The target is a bacterial riboflavin kinase, the enzyme that phosphorylates vitamin B2 to make flavin mononucleotide.

Target sequence: MKTDNAVVFGRAVKGLGVSQGFTEIAWVKDQLNSKGKIVPYPGTFNLEVEDPDGLERLKKIRKGKGFEITPEDPSFCSAMCIPVVVEGSVNGVMVIPEVADYPVSKVEIIASCNIRDTLSINDGDLVKLEVTVPDE

The binder is a helical miniprotein of 77 residues, starting from this sequence: DVELPFLYVVKQFLKKQIEKGNKEFQKLLDLLNGKKVDITDEEIDKLVDKLFEFMGITDEQLKEQMKKFAKEMKKKQ

Co-folded model of the target and the binder:
Amino acid sequence: MKTDNAVVFGRAVKGLGVSQGFTEIAWVKDQLNSKGKIVPYPGTFNLEVEDPDGLERLKKIRKGKGFEITPEDPSFCSAMCIPVVVEGSVNGVMVIPEVADYPVSKVEIIASCNIRDTLSINDGDLVKLEVTVPDE
Amino acid sequence: DVELPFLYVVKQFLKKQIEKGNKEFQKLLDLLNGKKVDITDEEIDKLVDKLFEFMGITDEQLKEQMKKFAKEMKKKQ
């Protein structure tokens, strides 16, 4: 069974604080809503991908189809957002800031709910992430 | 050390502000890049406050984490 969707497993890590600041910015919130149909819950859900096959799949996923958040203030970088499903249950977007040296193993997810609370996820838990590959 | 995706965004933002002439941010950028900087904890607090104001971010927990990180970088020089 080879699915069209990419699946990656990552370990939940304690938030390093990016998400609330990022999702608080008006033009970020507006574009997440207009382009991604997400009213962002403050914060991101963070995963660290550890296995080599997962890292290769993540590299491909980051080049996949999604939408771009473009800054109104040119002092900010842009970000790519790729639709994902967490544990087969919670829809969100994986956010990839377009900056040099963004860590290759890092996953940041924005959703309309608190993913940790909704799915009862603890730090270090192995979490399934699915990315819908546009096919047609 | 663990790097934050937000730290990468902050560094780019600081670079752009310095290019616009906000040179007071140079000390903070240098510190975050691990360079030796003559800077006090009070100066760090003021620069991080200003940074968050310029970015339009009011998350107090994130601001405190950034202040703590910068002070730890200072201790390591």
């Amino acid at each position: 069974m080879k699915t069209d969707n990419a699946v990656v497993f990552g370990r939940a890590v304690k938030g390093l604080g990016v998400s609330q600041g990022f999702t608080e910015i008006a033009w970020v919130k507006d574009q997440l809503n207009s382009k991604g149909k997400i009213v962002p819950y403050p914060g991101t859900f963070n995963l660290e991908v550890e296995d080599p096959d997962g890292l290769e799949r993540l590299k491909k996923i980051r080049k996949g189809k999604g939408f771009e958040i473009t800054p109104e203030d040119p002092s900010f970088c842009s970000a790519m957002c790729i639709p994902v499903v967490v544990e087969g249950s919670v829809n969100g977007v994986m956010v990839i800031p377009e900056v040099a040296d963004y860590p290759v193993s890092k996953v940041e997810i924005i959703a309309s709910c608190n993913i940790r609370d909704t799915l009862s996820i603890n730090d270090g838990d192995l979490v399934k992430l699915e990315v819908t590959v546009p096919d047609e | 050390d663990v790097e934050l995706p937000f730290l990468y965004v902050v560094k780019q933002f600081l670079k752009k502000q310095i290019e616009k002439g906000n040179k007071e941010f140079q000390k903070l950028l240098d510190l975050l890049n691990g360079k030796k900087v003559d800077i006090t904890d009070e100066e760090i607090d003021k620069l991080v406050d200003k940074l968050f104001e310029f970015m339009g971010i009011t998350d107090e927990q994130l601001k405190e984490q950034m202040k703590k990180f910068a002070k730890e970088m200072k201790k390591k020089q």

The site takes in a short helix around the target's V18 to E24, the loop leading into it, nearby strands, and loops around F76 and V99. At the start, the binder's first helix rests P5 on the target's V18, Y8 on its V99 loop and F13 on its S75 and F76. Further along the chain, binder residues 57 to 59 meet the target's G21, E24 and I25. All structures here are modeled, so read every effect on binding as a prediction and not a measurement.

## Candidate 1: D1S

D1S leaves the calculation essentially indifferent. Neither aspartate nor serine at the binder's N-terminus holds a steady contact with the target, which may be why losing the charge matters so little. The starting design stays.

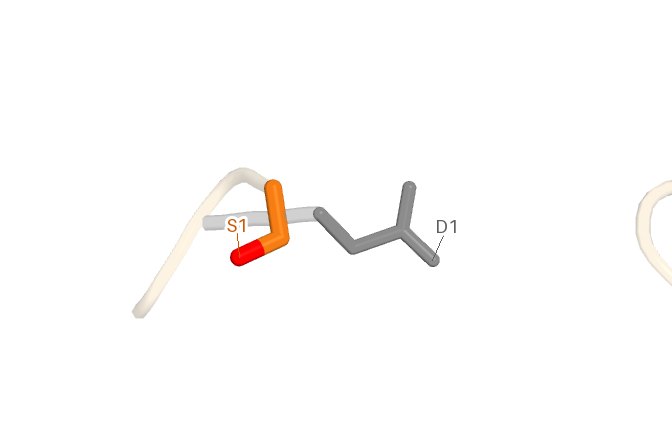
D1S, with no target residue close enough to draw; close-ups show old side chains in gray, new ones in orange and target residues in blue. Each close-up shows one of several predicted models, with close polar atoms joined by dashes; a bond that most other predictions lack is treated as absent in the text.

## Candidate 2: E3R/F13G/I57A

With E3R/F13G/I57A, the design is less likely to bind, by the model, and no reliable pose emerges. The binder's E3 only grazed the target's L16, but F13 lay against the target's S75 and F76, and I57 against its G21 and I25. Stripping these hydrophobic side chains is a plausible cause, though the mutations cannot be judged separately.

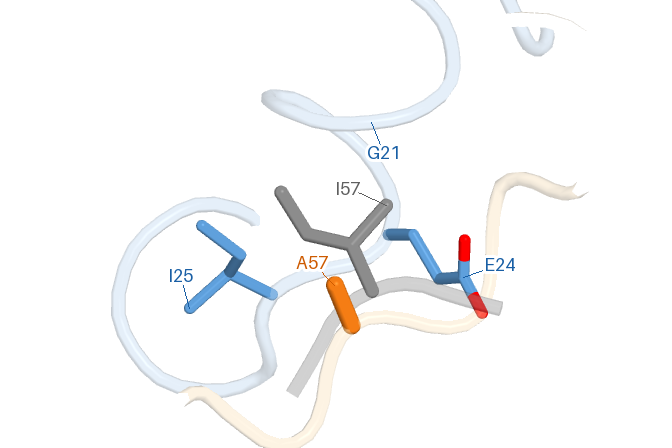
I57A laid onto the earlier pose, beside the target's G21, E24 and I25.

## Candidate 3: F13V

F13V is disfavored by the calculation, again without a convincing pose. This time the change at binder position 13 stands alone. Valine is hydrophobic, but it is short and less comfortable in a helix, and it probably cannot cover the target's S75 and F76 as a phenyl ring does. The starting design remains in place.

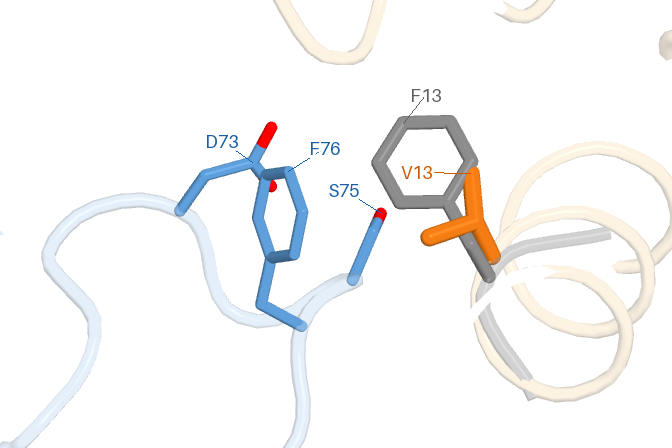
F13V laid onto the earlier pose, near the target's D73, S75 and F76.

## Candidate 4: D1S/V2G/P5L

D1S/V2G/P5L is computed to be strongly favorable and becomes the best design so far. The pose shifts. Where the binder's P5 sat on the target's V18, L5 reaches a hydrophobic pocket formed by the target's F22, V95 and P97. Its backbone also hydrogen bonds to the target's E108, a role that suits leucine because proline has no amide hydrogen to donate.

The binder's F6, V9 and Q12 pick up packing on the target's F22, F76 and V99, respectively, while its residues 58 and 59 lose their backbone bonds to the target's E24. S1 and G2 only brush the target. Leucine looks like the main contributor, but D1S alone changed little in the earlier pose and V2G may share the credit.

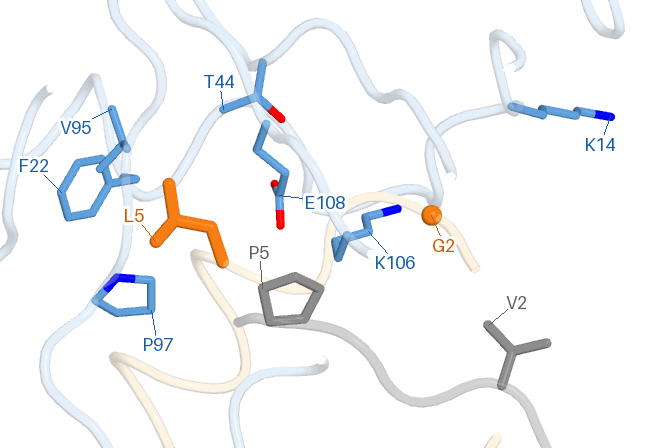
P5L and V2G, with target residues including K14, F22, V95, P97 and E108.

## Candidate 5: E3G

The calculation favors E3G, which is carried forward. The binder's glutamate made only glancing contacts with the target's L16, N46, K106 and E108. Glycine instead forms a backbone hydrogen bond to the target's N46, and the binder's L4 gains packing on the target's K106. Removing an acid near E108 and freeing the backbone probably lets the tail settle closer.

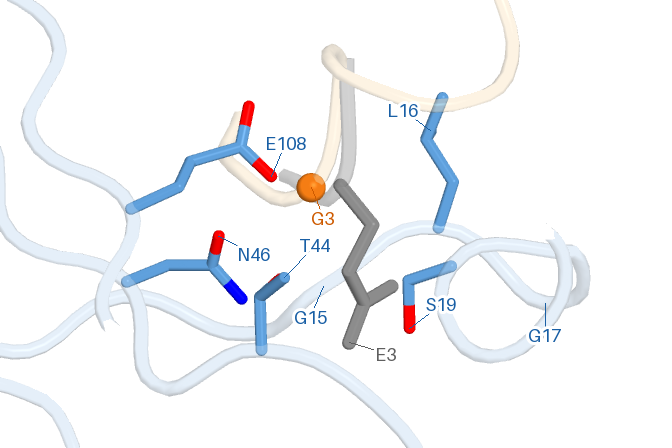
E3G among target residues including L16, T44, N46 and E108.

## Candidate 6: S1T/F13A/I57K

S1T/F13A/I57K makes binding far less likely, by the model, and leaves the pose uncertain. In the best design so far, S1 makes a backbone bond to the target's K106, F13 covers its S75 and F76, and I57 leans on its I25. The alanine is a natural suspect, since shrinking F13 was unfavorable alone, but the other mutations may add to the loss.

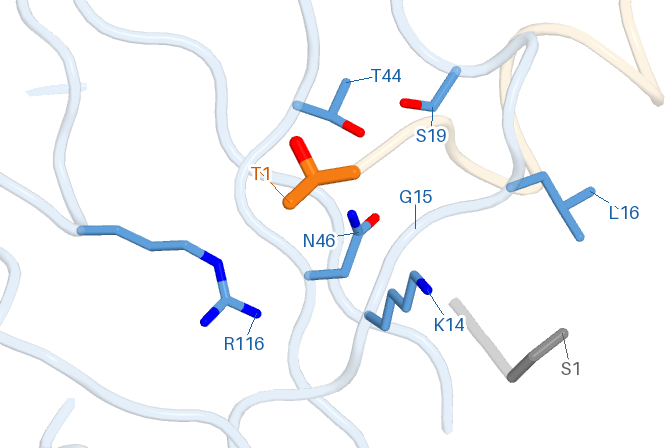
S1T laid onto the earlier pose, with target residues including K14, G15, L16 and N46.

## Candidate 7: S1Q/G2F

The pair S1Q/G2F is heavily disfavored by the calculation. The binder's G2 had paired backbone to backbone with the target's K14 and L16. Phenylalanine replaces that pairing with packing on the target's G15, L16 and V18, while Q1 no longer makes the backbone bond to its K106. The larger side chains seem to cost the tail its close fit, and the new greasy contact does not make up for it.

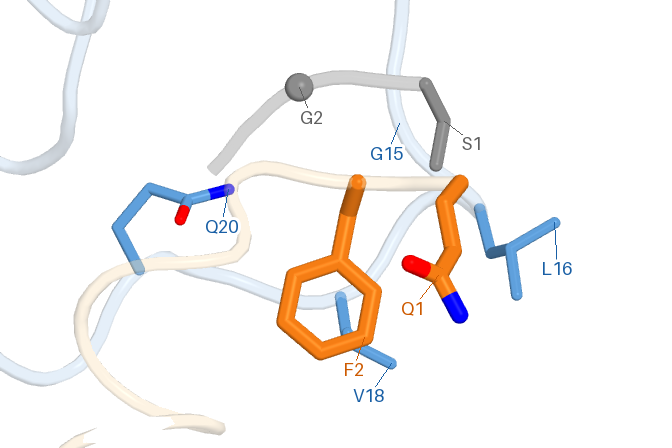
G2F and S1Q, with the old binder laid onto the new pose, by the target's G15, L16, V18 and Q20.

## Candidate 8: F54L/M55S

F54L/M55S is computed to be about neutral and is not adopted. In the binder's third helix, position 54 skims the target's D73 with either side chain, and serine at 55 still touches the target's F76 as methionine did. The binder's L62 and M66 lose contact with the target's V18 at no clear cost. This edge of the interface appears tolerant.

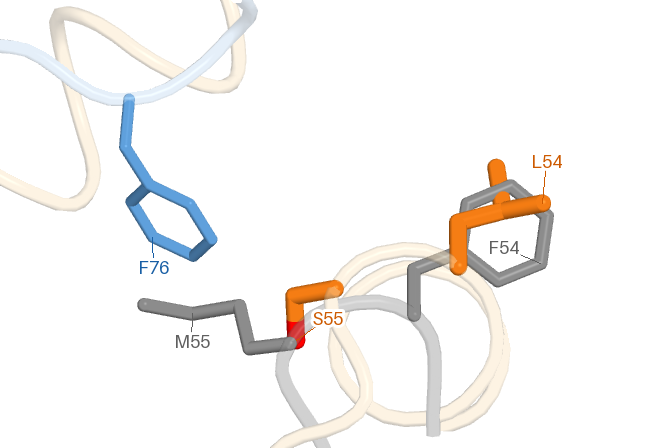
M55S and F54L, with the target's F76.

## Candidate 9: L5K

By the model, L5K is much less likely to bind, and it yields no trustworthy pose. The binder's leucine was nestled against the target's F22, V95 and P97. Lysine would bring a charge into that nonpolar pocket, and the cost of shedding its water likely outweighs any attraction to the target's nearby E108.

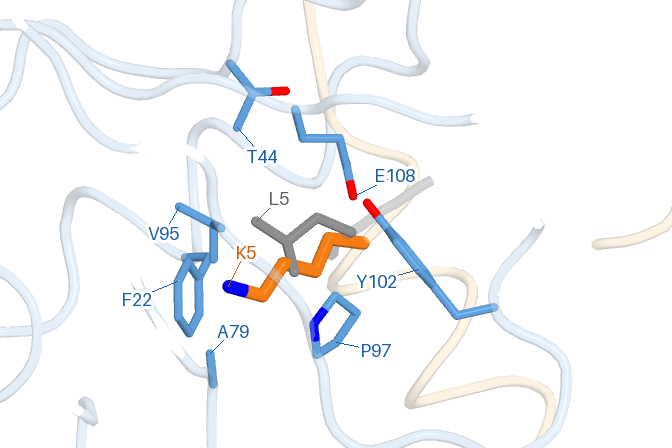
L5K, with target residues including F22, V95, P97 and E108.

## Candidate 10: L5Y

L5Y is computed to be very unfavorable. Tyrosine keeps leucine's contacts, including the backbone bond to the target's E108, and also reaches the target's A79. Other contacts rearrange: the binder's Y8 gains the target's P97, for instance, but F6 loses the target's G21 and Q17 its bond to the target's S75. The ring may be too large, or its hydroxyl too polar, for the pocket.

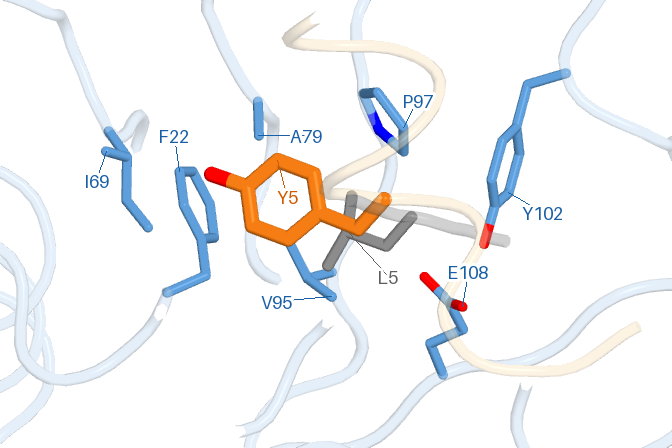
L5Y, with target residues including F22, A79, V95 and P97.

## Candidate 11: G2T/L5R/V9D

The calculation strongly disfavors G2T/L5R/V9D and finds no dependable pose. Arginine takes the place of the pocket leucine, and aspartate replaces a binder valine that lay on the target's F22 and F76, so both put charge against hydrophobic surface. Threonine adds a branched side chain where the binder's G2 paired with the target's backbone. Any of these could be responsible.

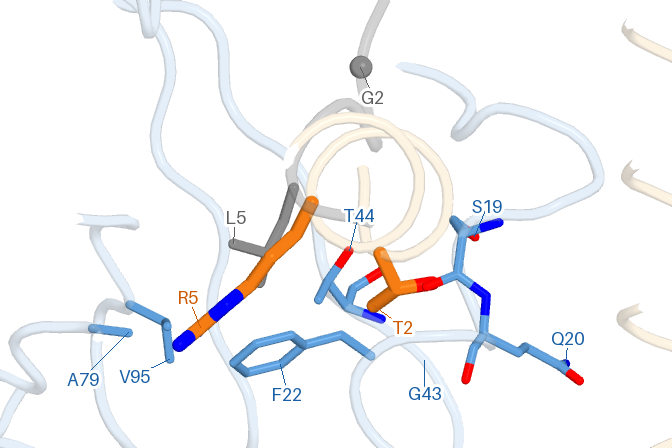
L5R and G2T laid onto the earlier pose, with target residues including S19, F22, T44 and V95.

## Candidate 12: L4F

L4F lowers the likelihood of binding, by the model. The binder's L4 fits among the target's L16, P103 and K106. Phenylalanine holds on to L16, K106 and the backbone bond to the target's E108, but loses P103. A flat ring apparently matches this spot less well than a branched aliphatic side chain.

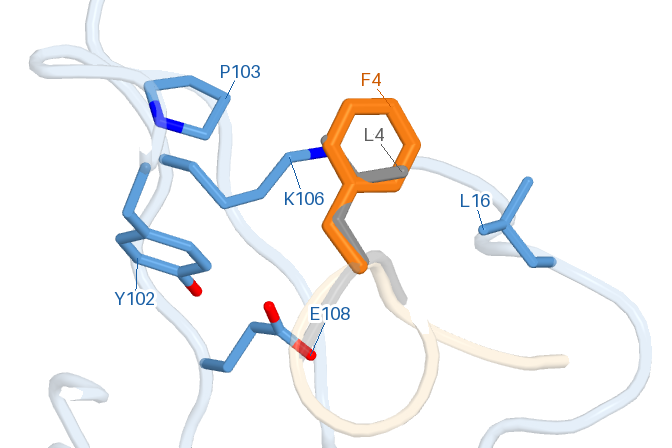
L4F, with the target's L16, Y102, P103, K106 and E108.

## Candidate 13: I57L/D59N

I57L/D59N is favored by the calculation and takes over as the best design so far. In this binder loop, D59 had placed its negative charge close to the target's E24. Asparagine is similar in size but neutral, and it both hydrogen bonds to E24 and packs against it. L57 keeps isoleucine's contact with the target's I25 and adds E24. Relief of charge repulsion is an appealing explanation, although neither mutation is tested alone.

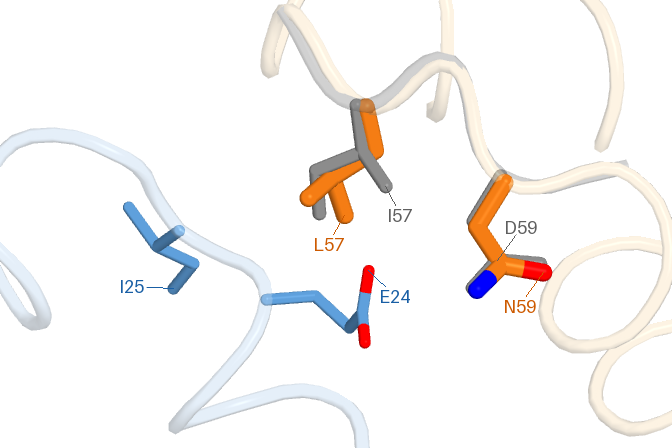
I57L and D59N beside the target's E24 and I25.

## Candidate 14: L5F/Y8W/F69Y

L5F/Y8W/F69Y comes out as highly unfavorable in the computation. At binder position 5, phenylalanine reaches the target's A79 but loses V95. The binder's Y8 had lain along the target's V99, D101, Y102 and P103 and hydrogen bonded to the D101 backbone; tryptophan loses that bond and packs only on P97 and V99. Y69 all but leaves the target's L16, where F69 had packed.

The binder's tail also trades its bonds to the target's K14 and N46 for other contacts. Crowding by the larger rings is plausible, but no single mutation can be blamed.

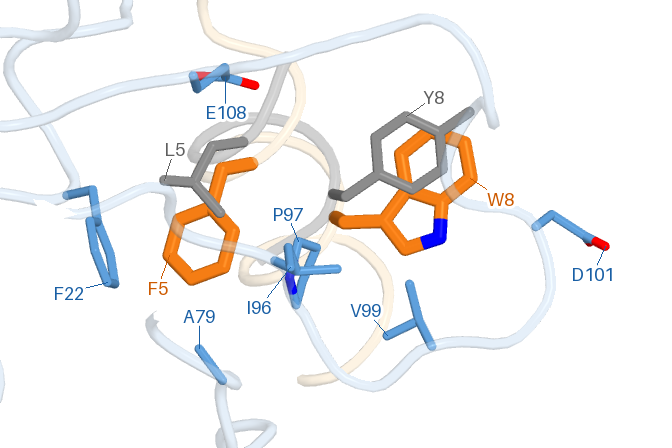
L5F and Y8W, with target residues including F22, A79, P97, V99 and D101.

## Candidate 15: S1D/N59T

With S1D/N59T, the model makes binding less likely. The binder's D1 keeps the backbone bond to the target's K106, though L4 loses its packing there. T59 still hydrogen bonds to the target's E24 but no longer packs against it as asparagine did. The lost packing may explain the result, and either mutation could be behind it.

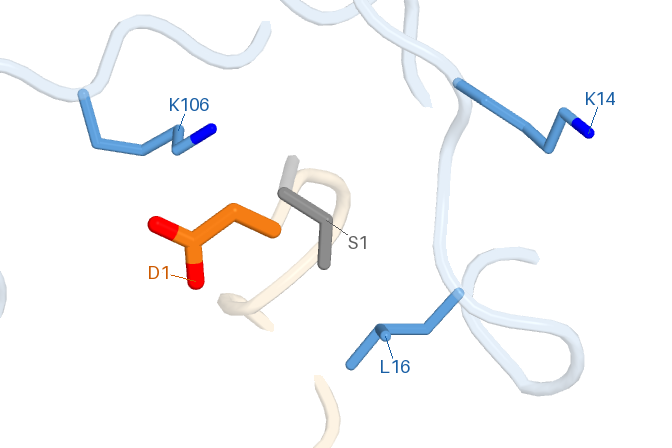
S1D, with the target's K14, L16 and K106.

## Candidate 16: Q65N/F69L/K74A

Q65N/F69L/K74A is neither favored nor disfavored by the calculation, so the best design so far stands. All the changes lie in the binder's fourth helix. N65 bonds to the backbone of the target's G17, which glutamine only brushed, and L69 packs on the target's V18 where phenylalanine met L16. Position 74 has no steady contact either way. These look like roughly even trades.

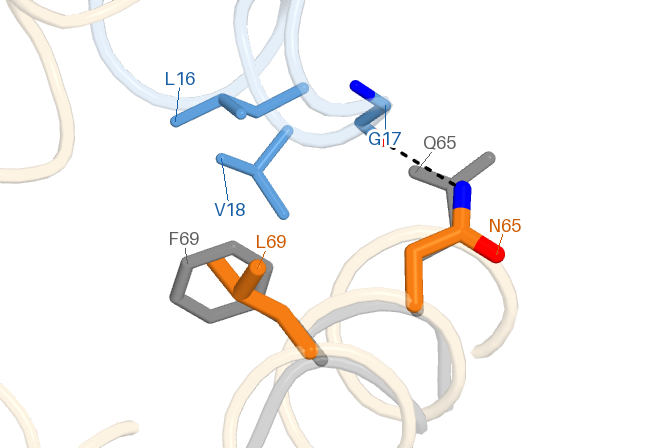
Q65N and F69L beside the target's L16, G17 and V18.

## Candidate 17: L4K/L57R

L4K/L57R is far less likely to bind, by the model. The binder's R57 gains a salt bridge with the target's E24 and a bond to its G21 backbone, but gives up leucine's packing on E24 and I25. K4 loses the target's L16 and P103 and brings a positive charge near its K106. The binder's G2 also loses its pairing with the target's K14. The new salt bridge does not appear to offset these losses.

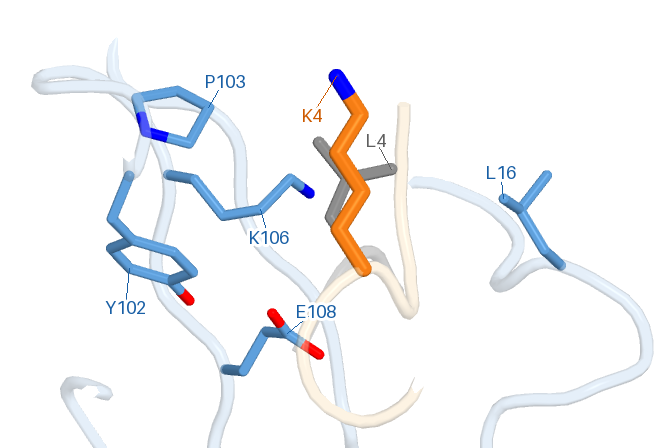
L4K, with the target's L16, Y102, P103, K106 and E108.

## Candidate 18: Q17E

Q17E is sharply disfavored by the calculation. Glutamate hydrogen bonds to the target's S75 just as the binder's glutamine did. Elsewhere the binder's Q12 gains the target's C77 and L7 loses the target's L16, which hardly explains so large an effect. A new negative charge near the loop carrying the target's D73 is one possibility.

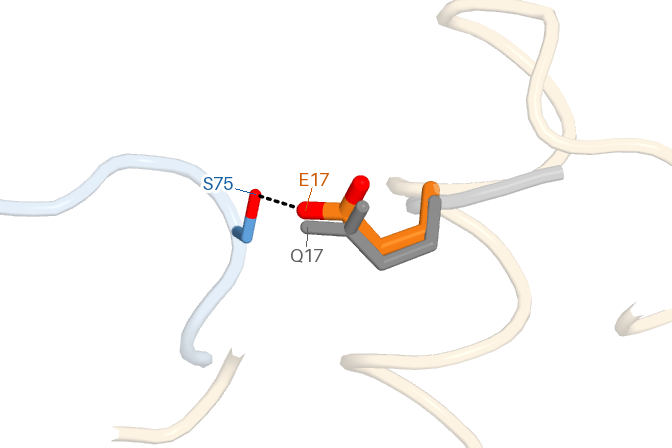
Q17E next to the target's S75.

## Candidate 19: F6L

F6L is computed to carry a large penalty and is not kept. The binder's F6 spans the target's V18, G21 and F22, whereas leucine reaches V18 and G21 but misses F22. Despite some new packing by the binder's L5 and F69, G2 loses its pairing with the target's K14, and L57 and N59 their packing on its E24. The aromatic ring may help seat the whole binder against this helix.

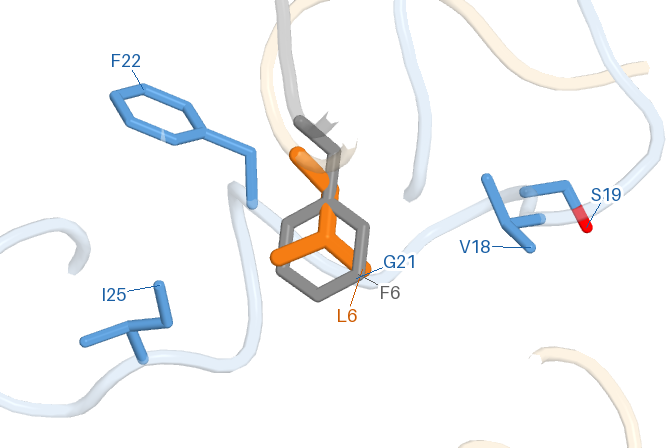
F6L, with the target's V18, S19, G21, F22 and I25.

## What this target wants

The best design overall is candidate 13, which carries D1S/V2G/E3G/P5L/I57L/D59N. It is computed to be far more favorable than the start, and its interface is predicted with confidence.

Final sequence: SGGLLFLYVVKQFLKKQIEKGNKEFQKLLDLLNGKKVDITDEEIDKLVDKLFEFMGLTNEQLKEQMKKFAKEMKKKQ

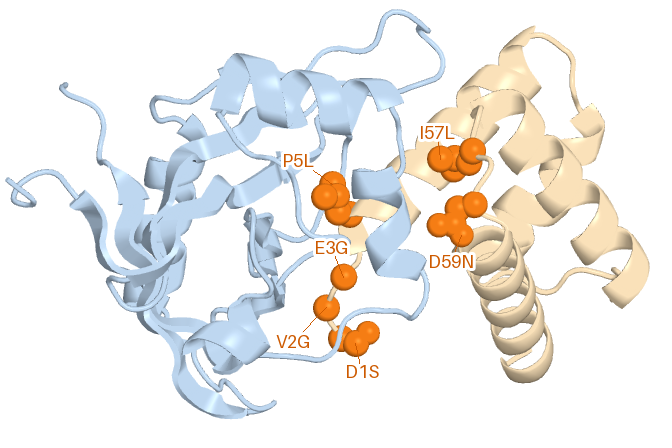
The final complex, with the target in pale blue, the binder in pale orange and side chains that differ from the start as orange spheres.

The predictions favor a first helix with hydrophobic side chains of well-matched shape. Leucine suits binder position 5, in the pocket of the target's F22, V95 and P97, and position 4, between the target's L16, P103 and K106. Phenylalanine is preferred at binder position 6, against the target's F22, and at 13, against its S75 and F76. The binder's Y8 and V9 complete this face, though they were only changed in combination.

Ahead of that helix, the modeled interface prefers a slim Ser-Gly-Gly tail whose backbone can bond to the target's K14, L16, N46 and K106. Neutral glutamine is favored at binder position 17, by the target's S75, and leucine at 57 with asparagine at 59 suits the target's E24 and I25. Binder positions 54, 55, 65, 69 and 74 appear more forgiving.

The predictions argue against charge or large rings in the position 5 pocket, smaller side chains at binder positions 6 and 13, bulk in the tail, and acids at binder position 17 or next to the target's E24. An added contact or salt bridge is not expected to help if it disturbs the packing and backbone bonds already in place.